Tuning a nanobody against a glucose porter IIA component

The target is the IIA component of a PTS family glucose porter from Actinomycetota.

Target sequence: MSLTVRAPAAGRVVALDDVPDPVFSGRLIGPGLAIDPNRTGREGSDTAALAPITGTLSKIHPHAYVIVSPEGRAVLVHLGVDTVELDGRGFTVRVAAGDRIRAGDPVISWSPARIEAGGRSPFVPVIALDAKEEALTLPPAGTILAAGDAACTWA

Starting nanobody, numbered sequentially rather than by an antibody scheme: EVQLVESGGRLVRTGGSLRLSCAASGRAFSRFHFGWFRQAPGKEREVVAAIPPRGGDTWHADFVKGRFTISRDNAKNTVYLQMNSLKPEDTAVYYCAAVDMNPDNLGYKMYWGQGTQVTVSS

A model of the two together, with the target as the first chain:
Amino acid sequence: MSLTVRAPAAGRVVALDDVPDPVFSGRLIGPGLAIDPNRTGREGSDTAALAPITGTLSKIHPHAYVIVSPEGRAVLVHLGVDTVELDGRGFTVRVAAGDRIRAGDPVISWSPARIEAGGRSPFVPVIALDAKEEALTLPPAGTILAAGDAACTWA
Amino acid sequence: EVQLVESGGRLVRTGGSLRLSCAASGRAFSRFHFGWFRQAPGKEREVVAAIPPRGGDTWHADFVKGRFTISRDNAKNTVYLQMNSLKPEDTAVYYCAAVDMNPDNLGYKMYWGQGTQVTVSS
Repeated sequence: MSLTVRAPAAGRVVALDDVPDPVFSGRLIGPGLAIDPNRTGREGSDTAALAPITGTLSKIHPHAYVIVSPEGRAVLVHLGVDTVELDGRGFTVRVAAGDRIRAGDPVISWSPARIEAGGRSPFVPVIALDAKEEALTLPPAGTILAAGDAACTWA
Repeated sequence: EVQLVESGGRLVRTGGSLRLSCAASGRAFSRFHFGWFRQAPGKEREVVAAIPPRGGDTWHADFVKGRFTISRDNAKNTVYLQMNSLKPEDTAVYYCAAVDMNPDNLGYKMYWGQGTQVTVSS
């Protein structure tokens, strides 16, 4: 059964190869894509990072979350690169571990512009944990997505 | 807390085959994600292949698809790279890497081996 993975942030699709972190670009934790998010509004304006799939919120931290579908497929969303180092600064968690979540629900409020202004990449890796690469149909790099748009398909 | 030691790199002829090994010491081998990277002289290090903790759902870079295969043996705490149909362009130092993702905060730490030299002659 095919699973639609929705964009957790509005922005431009970038290939994982272009994420400045070998954990993501090296596919060490799985295949997927990244989003170069819009710098919405003035610097410091918050936007919501959304749930990419419907399921259970299995892990939640200010900078990253994992949702597991009813069939057991897990998607990691990571907000920016090296953002664990911020210890939650700039992130507001809206949900709790164990919550049932629908695709498109807000999960974390954050500011890509503020992350970038602080010297970190605001790229948003979206990783199909433990997926076979051939199971994913990815959009071309450069594709523009609104938040909640279908980003890729996981067969 | 994990040490990675690559072995098996050597000189081979174009069209030859070679298997690299990465022995991991330390705890929790079966939980780690592993990858092979390579670095040719004057070039940036690039990912070659990656393998998740359970194995099976591997990833390979396009420039090696159909020629190289990553695998792991959790009983021996070893990751392998089987390299077939070698070309001079595959000449590089090959590095094993491991990722330990902290389940409490989704932070991660990356460990690197020392590298093993593969040289492919005409």

Every structure and binding outcome here is a computed prediction, and nothing has been measured.

Q: Would the binder mutations Asp57Thr/Asn105Thr/Leu106Pro be worth keeping?

A: No, predicted binding declines sharply, so the starting design remains the baseline. There, CDR2's Asp57 rests against target Lys132, while in CDR3 Asn105 meets target His61 and His63, and Leu106 covers target Lys59, His61, Ala64 and Tyr65. Proline may distort that loop, but the candidate has no reliable pose to inspect.

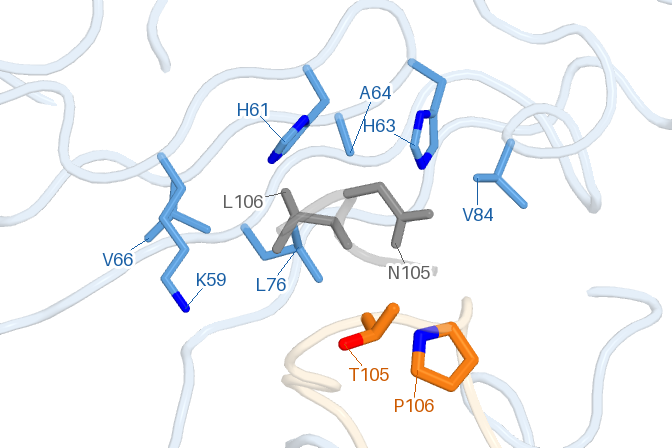
Leu106Pro/Asn105Thr overlaid on the baseline pose near target Lys59, His61 and His63, with old side chains gray, new ones orange and target residues blue. These views use one predicted model apiece and draw its polar contacts as dashes; the text follows the consensus of the predictions, so the two can differ.

Q: Is Asp57Leu/Asn105His/Leu106Lys predicted to make binding stronger or weaker?

A: Much weaker, and the baseline stays. The same positions change, and again the binder cannot be placed with confidence. Lysine at 106 would bring positive charge close to target Lys59, though any of the mutations could be responsible.

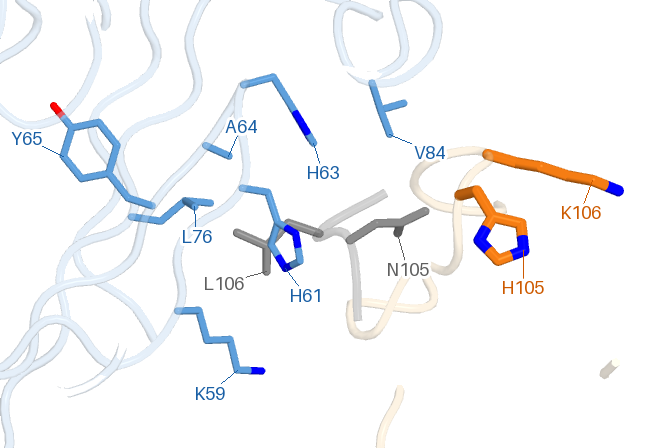
Leu106Lys/Asn105His overlaid on the baseline pose near target Lys59, His61 and Tyr65.

Q: What is His33Phe/Asp57Ala/Gly107Ile likely to do to binding?

A: It is predicted to enhance it, and becomes the baseline. In CDR1, Phe33 gives up histidine's hydrogen bond to the target Leu28 backbone but still lies against Leu28 and Ile29, plausible partners for a nonpolar ring. Ala57 touches target Asp130 as well as Lys132, and CDR3's Ile107 reaches target Val84, which glycine only grazed. No single mutation can claim the gain.

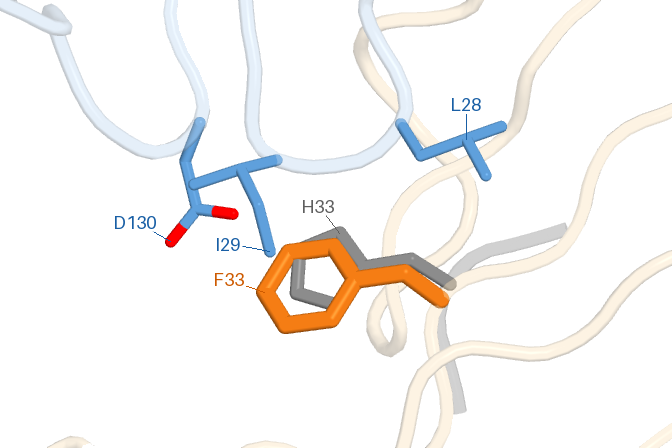
His33Phe beside target Leu28, Ile29 and Asp130.

Q: What verdict would you give Pro52Gly/Asn102Thr/Leu106Ser?

A: Favourable; predicted binding goes up, and this is the new baseline. Ser106 trades leucine's packing for a backbone hydrogen bond to target Lys59, and neighbouring Ile107 now lies against target Lys59, His61, Ala64 and Leu76. Gly52 in CDR2 and Thr102 in CDR3 hardly meet the target. However, binder Phe33 and Pro53 gain contact with target Asp130, and Arg54 forms a salt bridge to it, perhaps because glycine lets CDR2 settle differently.

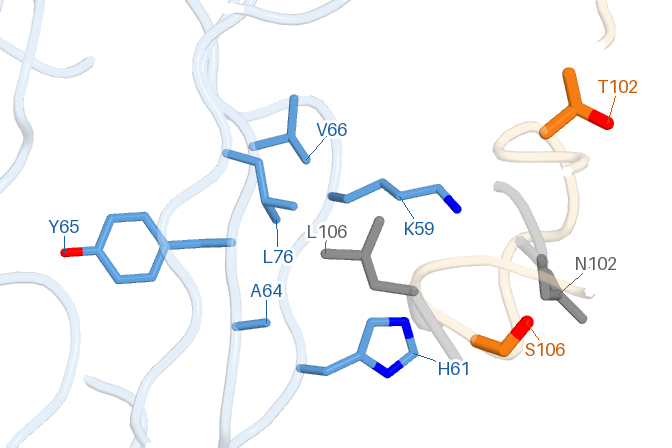
Leu106Ser/Asn102Thr near target Lys59, His61, Ala64 and Tyr65.

Q: Does Ala50Met/Ala57Val/Thr102Pro do anything to binding at all?

A: Yes, it greatly weakens predicted binding and is dropped. CDR2's small Ala50 fits against target Leu28, which methionine only brushes. Position 57 shifts from target Lys132 to Asp130. Binder residues 101, 103 and 104 lose backbone hydrogen bonds to target Lys59 and His61, suggesting that Pro102 bends the loop unfavourably.

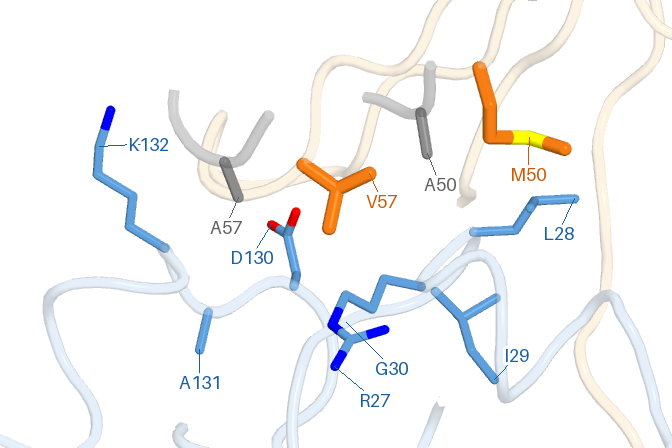
Ala57Val/Ala50Met near target Leu28, Asp130 and Lys132.

Q: If Arg54His/Asn105His/Ile107Gln were adopted, would it be worth keeping?

A: No, modelled binding declines. His54 loses arginine's salt bridge to target Asp130. Gln107 hydrogen-bonds to target His61 but gives up isoleucine's broader packing and its backbone bond to target Lys59. His105 gains contact with target Val66, which apparently does not compensate.

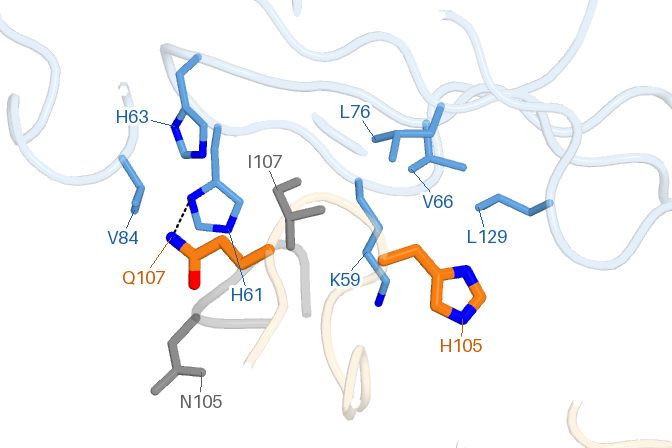
Ile107Gln/Asn105His near target Lys59, His61, Val66 and Leu76.

Q: Which word fits binding with Phe33Tyr/Pro53Arg/Arg54Ser: stronger or weaker?

A: Neither; it is predicted to be about equal, so the baseline stands. Ser54 lets go of target Asp130, but Arg53 takes over the salt bridge and Tyr33 adds a hydrogen bond to the same residue. That acidic site seems to accept partners from different binder positions.

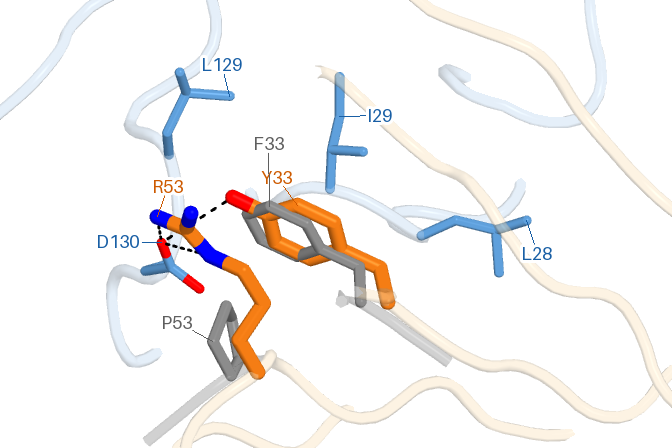
Phe33Tyr/Pro53Arg beside target Leu28, Ile29 and Asp130.

Q: What is Ala57Val/Met101Leu likely to do to binding?

A: Likely nothing, by the prediction, and it is not carried forward. In CDR3, Leu101 reproduces methionine's packing against target Ile29 and Leu129 and its backbone bond to target Lys59, as a similar hydrophobic residue might. Val57 touches target Asp130 and Lys132. Its tolerance here suggests that Ala50Met or Thr102Pro drove the earlier loss.

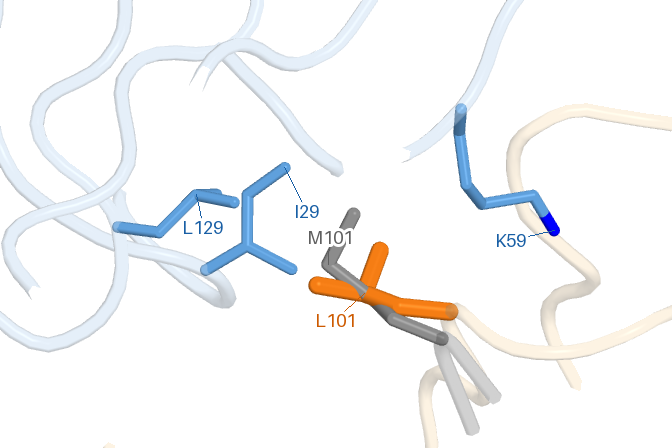
Met101Leu beside target Ile29, Lys59 and Leu129.

Q: What verdict would you give Phe33Tyr/Arg54Ser, with Pro53 left alone?

A: Neutral; computed binding is flat and the baseline is unchanged. Tyr33 keeps phenylalanine's contacts. This time Ser54 hydrogen-bonds to target Asp130, which may make up for the missing salt bridge.

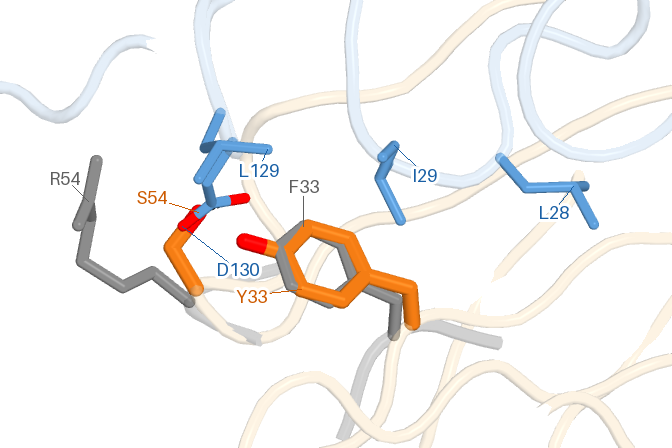
Phe33Tyr/Arg54Ser near target Leu28, Ile29 and Asp130.

Q: Does Met101Glu/Asp104Tyr affect binding at all?

A: Yes, predicted binding is far weaker, and the candidate is discarded. Glu101 loses contact with target Ile29 and Leu129, a hydrophobic surface probably ill suited to a charge. Tyr104 lacks aspartate's backbone bond to target His61, and binder residues 101, 103, 106 and 107 lose theirs to target Lys59.

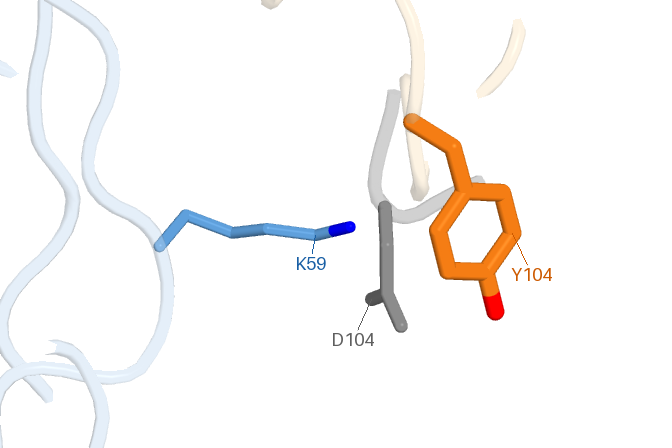
Asp104Tyr near target Lys59.

Q: If Asn105Arg/Tyr108Trp were adopted, would it be worth keeping?

A: Yes, predicted binding improves, and it becomes the baseline. In CDR3, Tyr108 lay against only target Val23, whereas the larger tryptophan ring also reaches target Phe24, Ile29 and His78. Arg105, like asparagine, merely skims target His61. The contacts point to Trp108, although it is not tested alone.

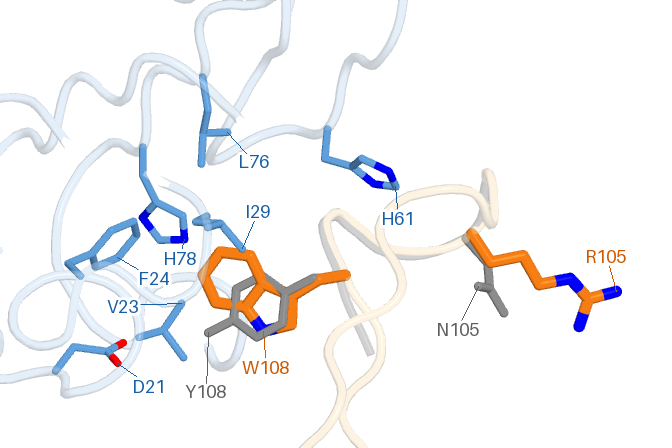
Tyr108Trp/Asn105Arg near target Val23, Phe24, Ile29, His61 and His78.

Q: Stronger or weaker: which describes binding with Gly35Glu/Arg54Tyr/Trp59Leu?

A: Far weaker in the prediction, with no dependable pose, so the baseline holds. The candidate removes the arginine paired with target Asp130 and the CDR2 tryptophan lying on target Gly26 and Arg27. It would also put a CDR1 glutamate near hydrophobic target Leu28. Each could plausibly hurt.

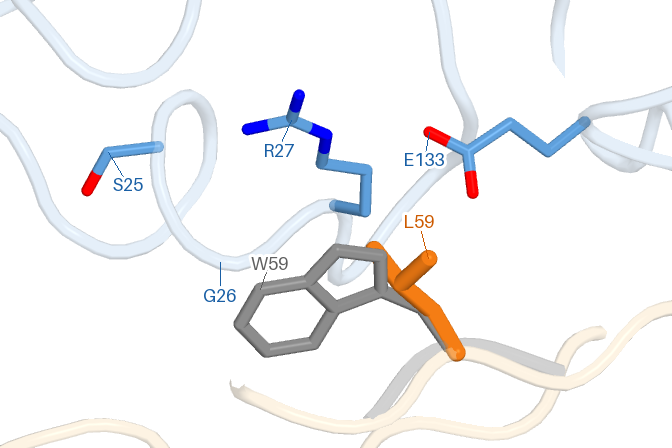
Trp59Leu overlaid on the baseline pose near target Gly26, Arg27 and Glu133.

Q: What is Gly52Lys/Ile107Val likely to do to binding?

A: It is expected to diminish it greatly, and is not kept. Lys52 gains a salt bridge to target Asp130, but the pose shifts: binder Phe33 leaves target Ile29 and Asp130, and framework Phe37 leaves target Leu28. Val107 retains target His61 but loses Ala64 and the bond to Lys59. The new charge pair seems to be worth less than the lost fit.

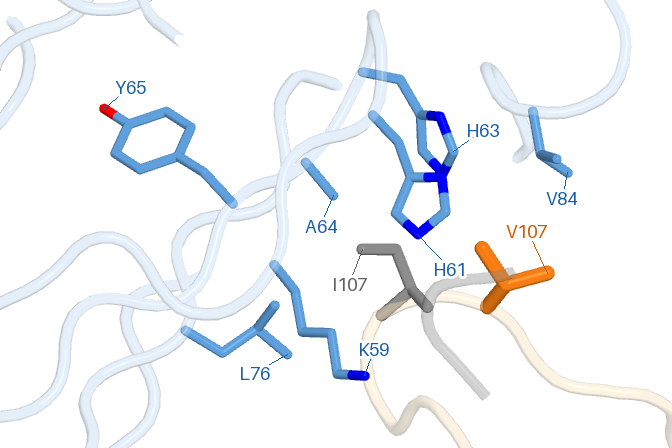
Ile107Val near target Lys59, His61 and Ala64.

Q: What is your verdict on Arg54Lys/Met101Asn/Arg105Met?

A: Unfavourable; predicted binding falls steeply and the baseline remains. Lys54 keeps the positive charge yet loses arginine's bonds to target Asp130. Polar Asn101 abandons target Ile29, Leu129 and Lys59, echoing glutamate there. Met105 makes no lasting contact, though arginine made little to begin with.

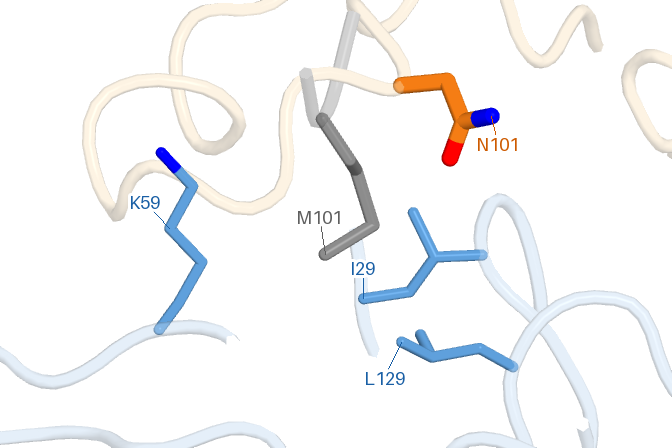
Met101Asn near target Ile29, Lys59 and Leu129.

Q: Does Arg54Asn/Ala57Leu make any difference to binding?

A: Yes, modelled binding weakens severely, so the pair is set aside. Neither new residue holds on to the target, and binder Phe33 and Pro53 also leave target Asp130. Binder Arg105 forms a salt bridge to that aspartate instead, apparently a poor substitute for a seated CDR2.

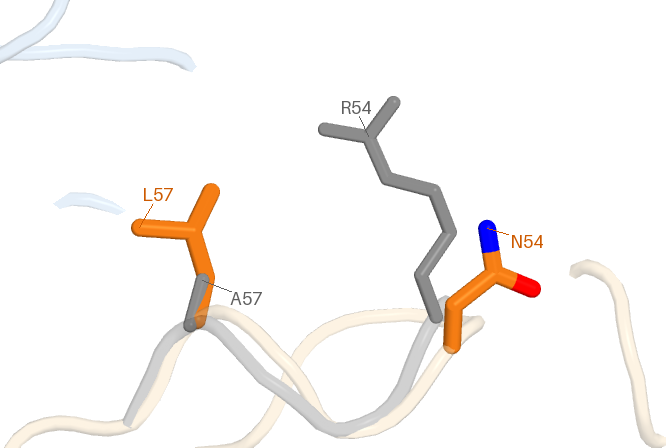
Ala57Leu/Arg54Asn with the baseline binder overlaid on the candidate's pose and no target residue near enough to draw.

Q: Would Gly35Asn/Gly52Gln/Arg54Asn be worth keeping?

A: No, predicted binding declines drastically and no trustworthy pose emerges. The binder's two glycines sit just within reach of target Leu28 and Asp130, respectively, so added side chains may crowd the interface. Losing Arg54 could matter just as much.

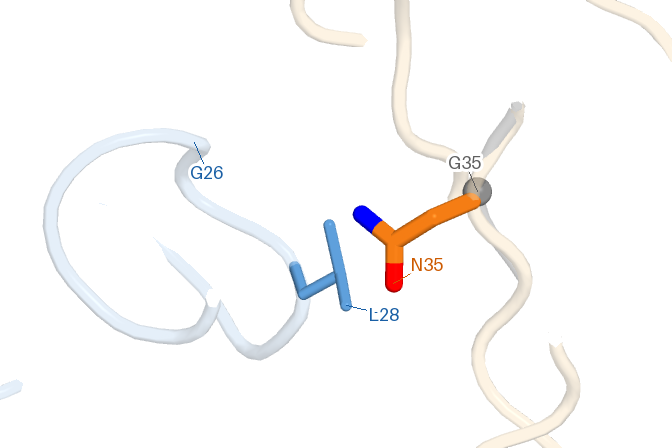
Gly35Asn overlaid on the baseline pose near target Gly26 and Leu28.

The best design overall is the baseline reached with Asn105Arg/Tyr108Trp. It carries His33Phe/Pro52Gly/Asp57Ala/Asn102Thr/Asn105Arg/Leu106Ser/Gly107Ile/Tyr108Trp and is predicted to bind far better than the start, with a confidently modelled interface.

Final sequence: EVQLVESGGRLVRTGGSLRLSCAASGRAFSRFFFGWFRQAPGKEREVVAAIGPRGGATWHADFVKGRFTISRDNAKNTVYLQMNSLKPEDTAVYYCAAVDMTPDRSIWKMYWGQGTQVTVSS

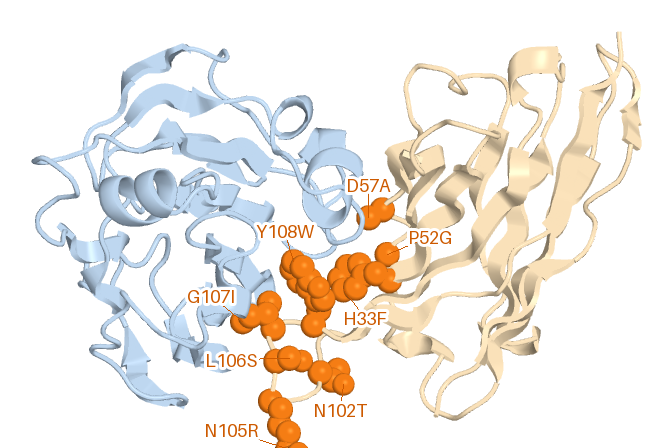
The whole final complex, with the target pale blue, the binder pale orange and side chains that differ from the start as orange spheres.

What does this target want from a binder? The predictions favour nonpolar cover for target Pro22, Val23, Phe24, Leu28, Ile29 and Leu129. The binder supplies phenylalanine or tyrosine at 33, methionine or leucine at 101 and tryptophan at 108, supported by Phe37, Val47, Val99 and a small Ala50. They also favour a CDR3 whose backbone hydrogen-bonds to target Lys59 and His61, with serine at 106 and isoleucine at 107. In CDR2, they favour glycine at 52, alanine or valine at 57, tryptophan at 59 and a polar partner for target Asp130. Arg54 provides that partner, and Ser54 or Arg53 can do so alongside Tyr33.

The predictions disfavour candidates with polar or charged residues at binder position 101, proline at 102 or 106, larger side chains at 35, 50 or 52, leucine at 57, or changes that pull CDR2 away from target Asp130. Because the mutations come in groups, each of these preferences is an inference, firmest where it recurs across candidates.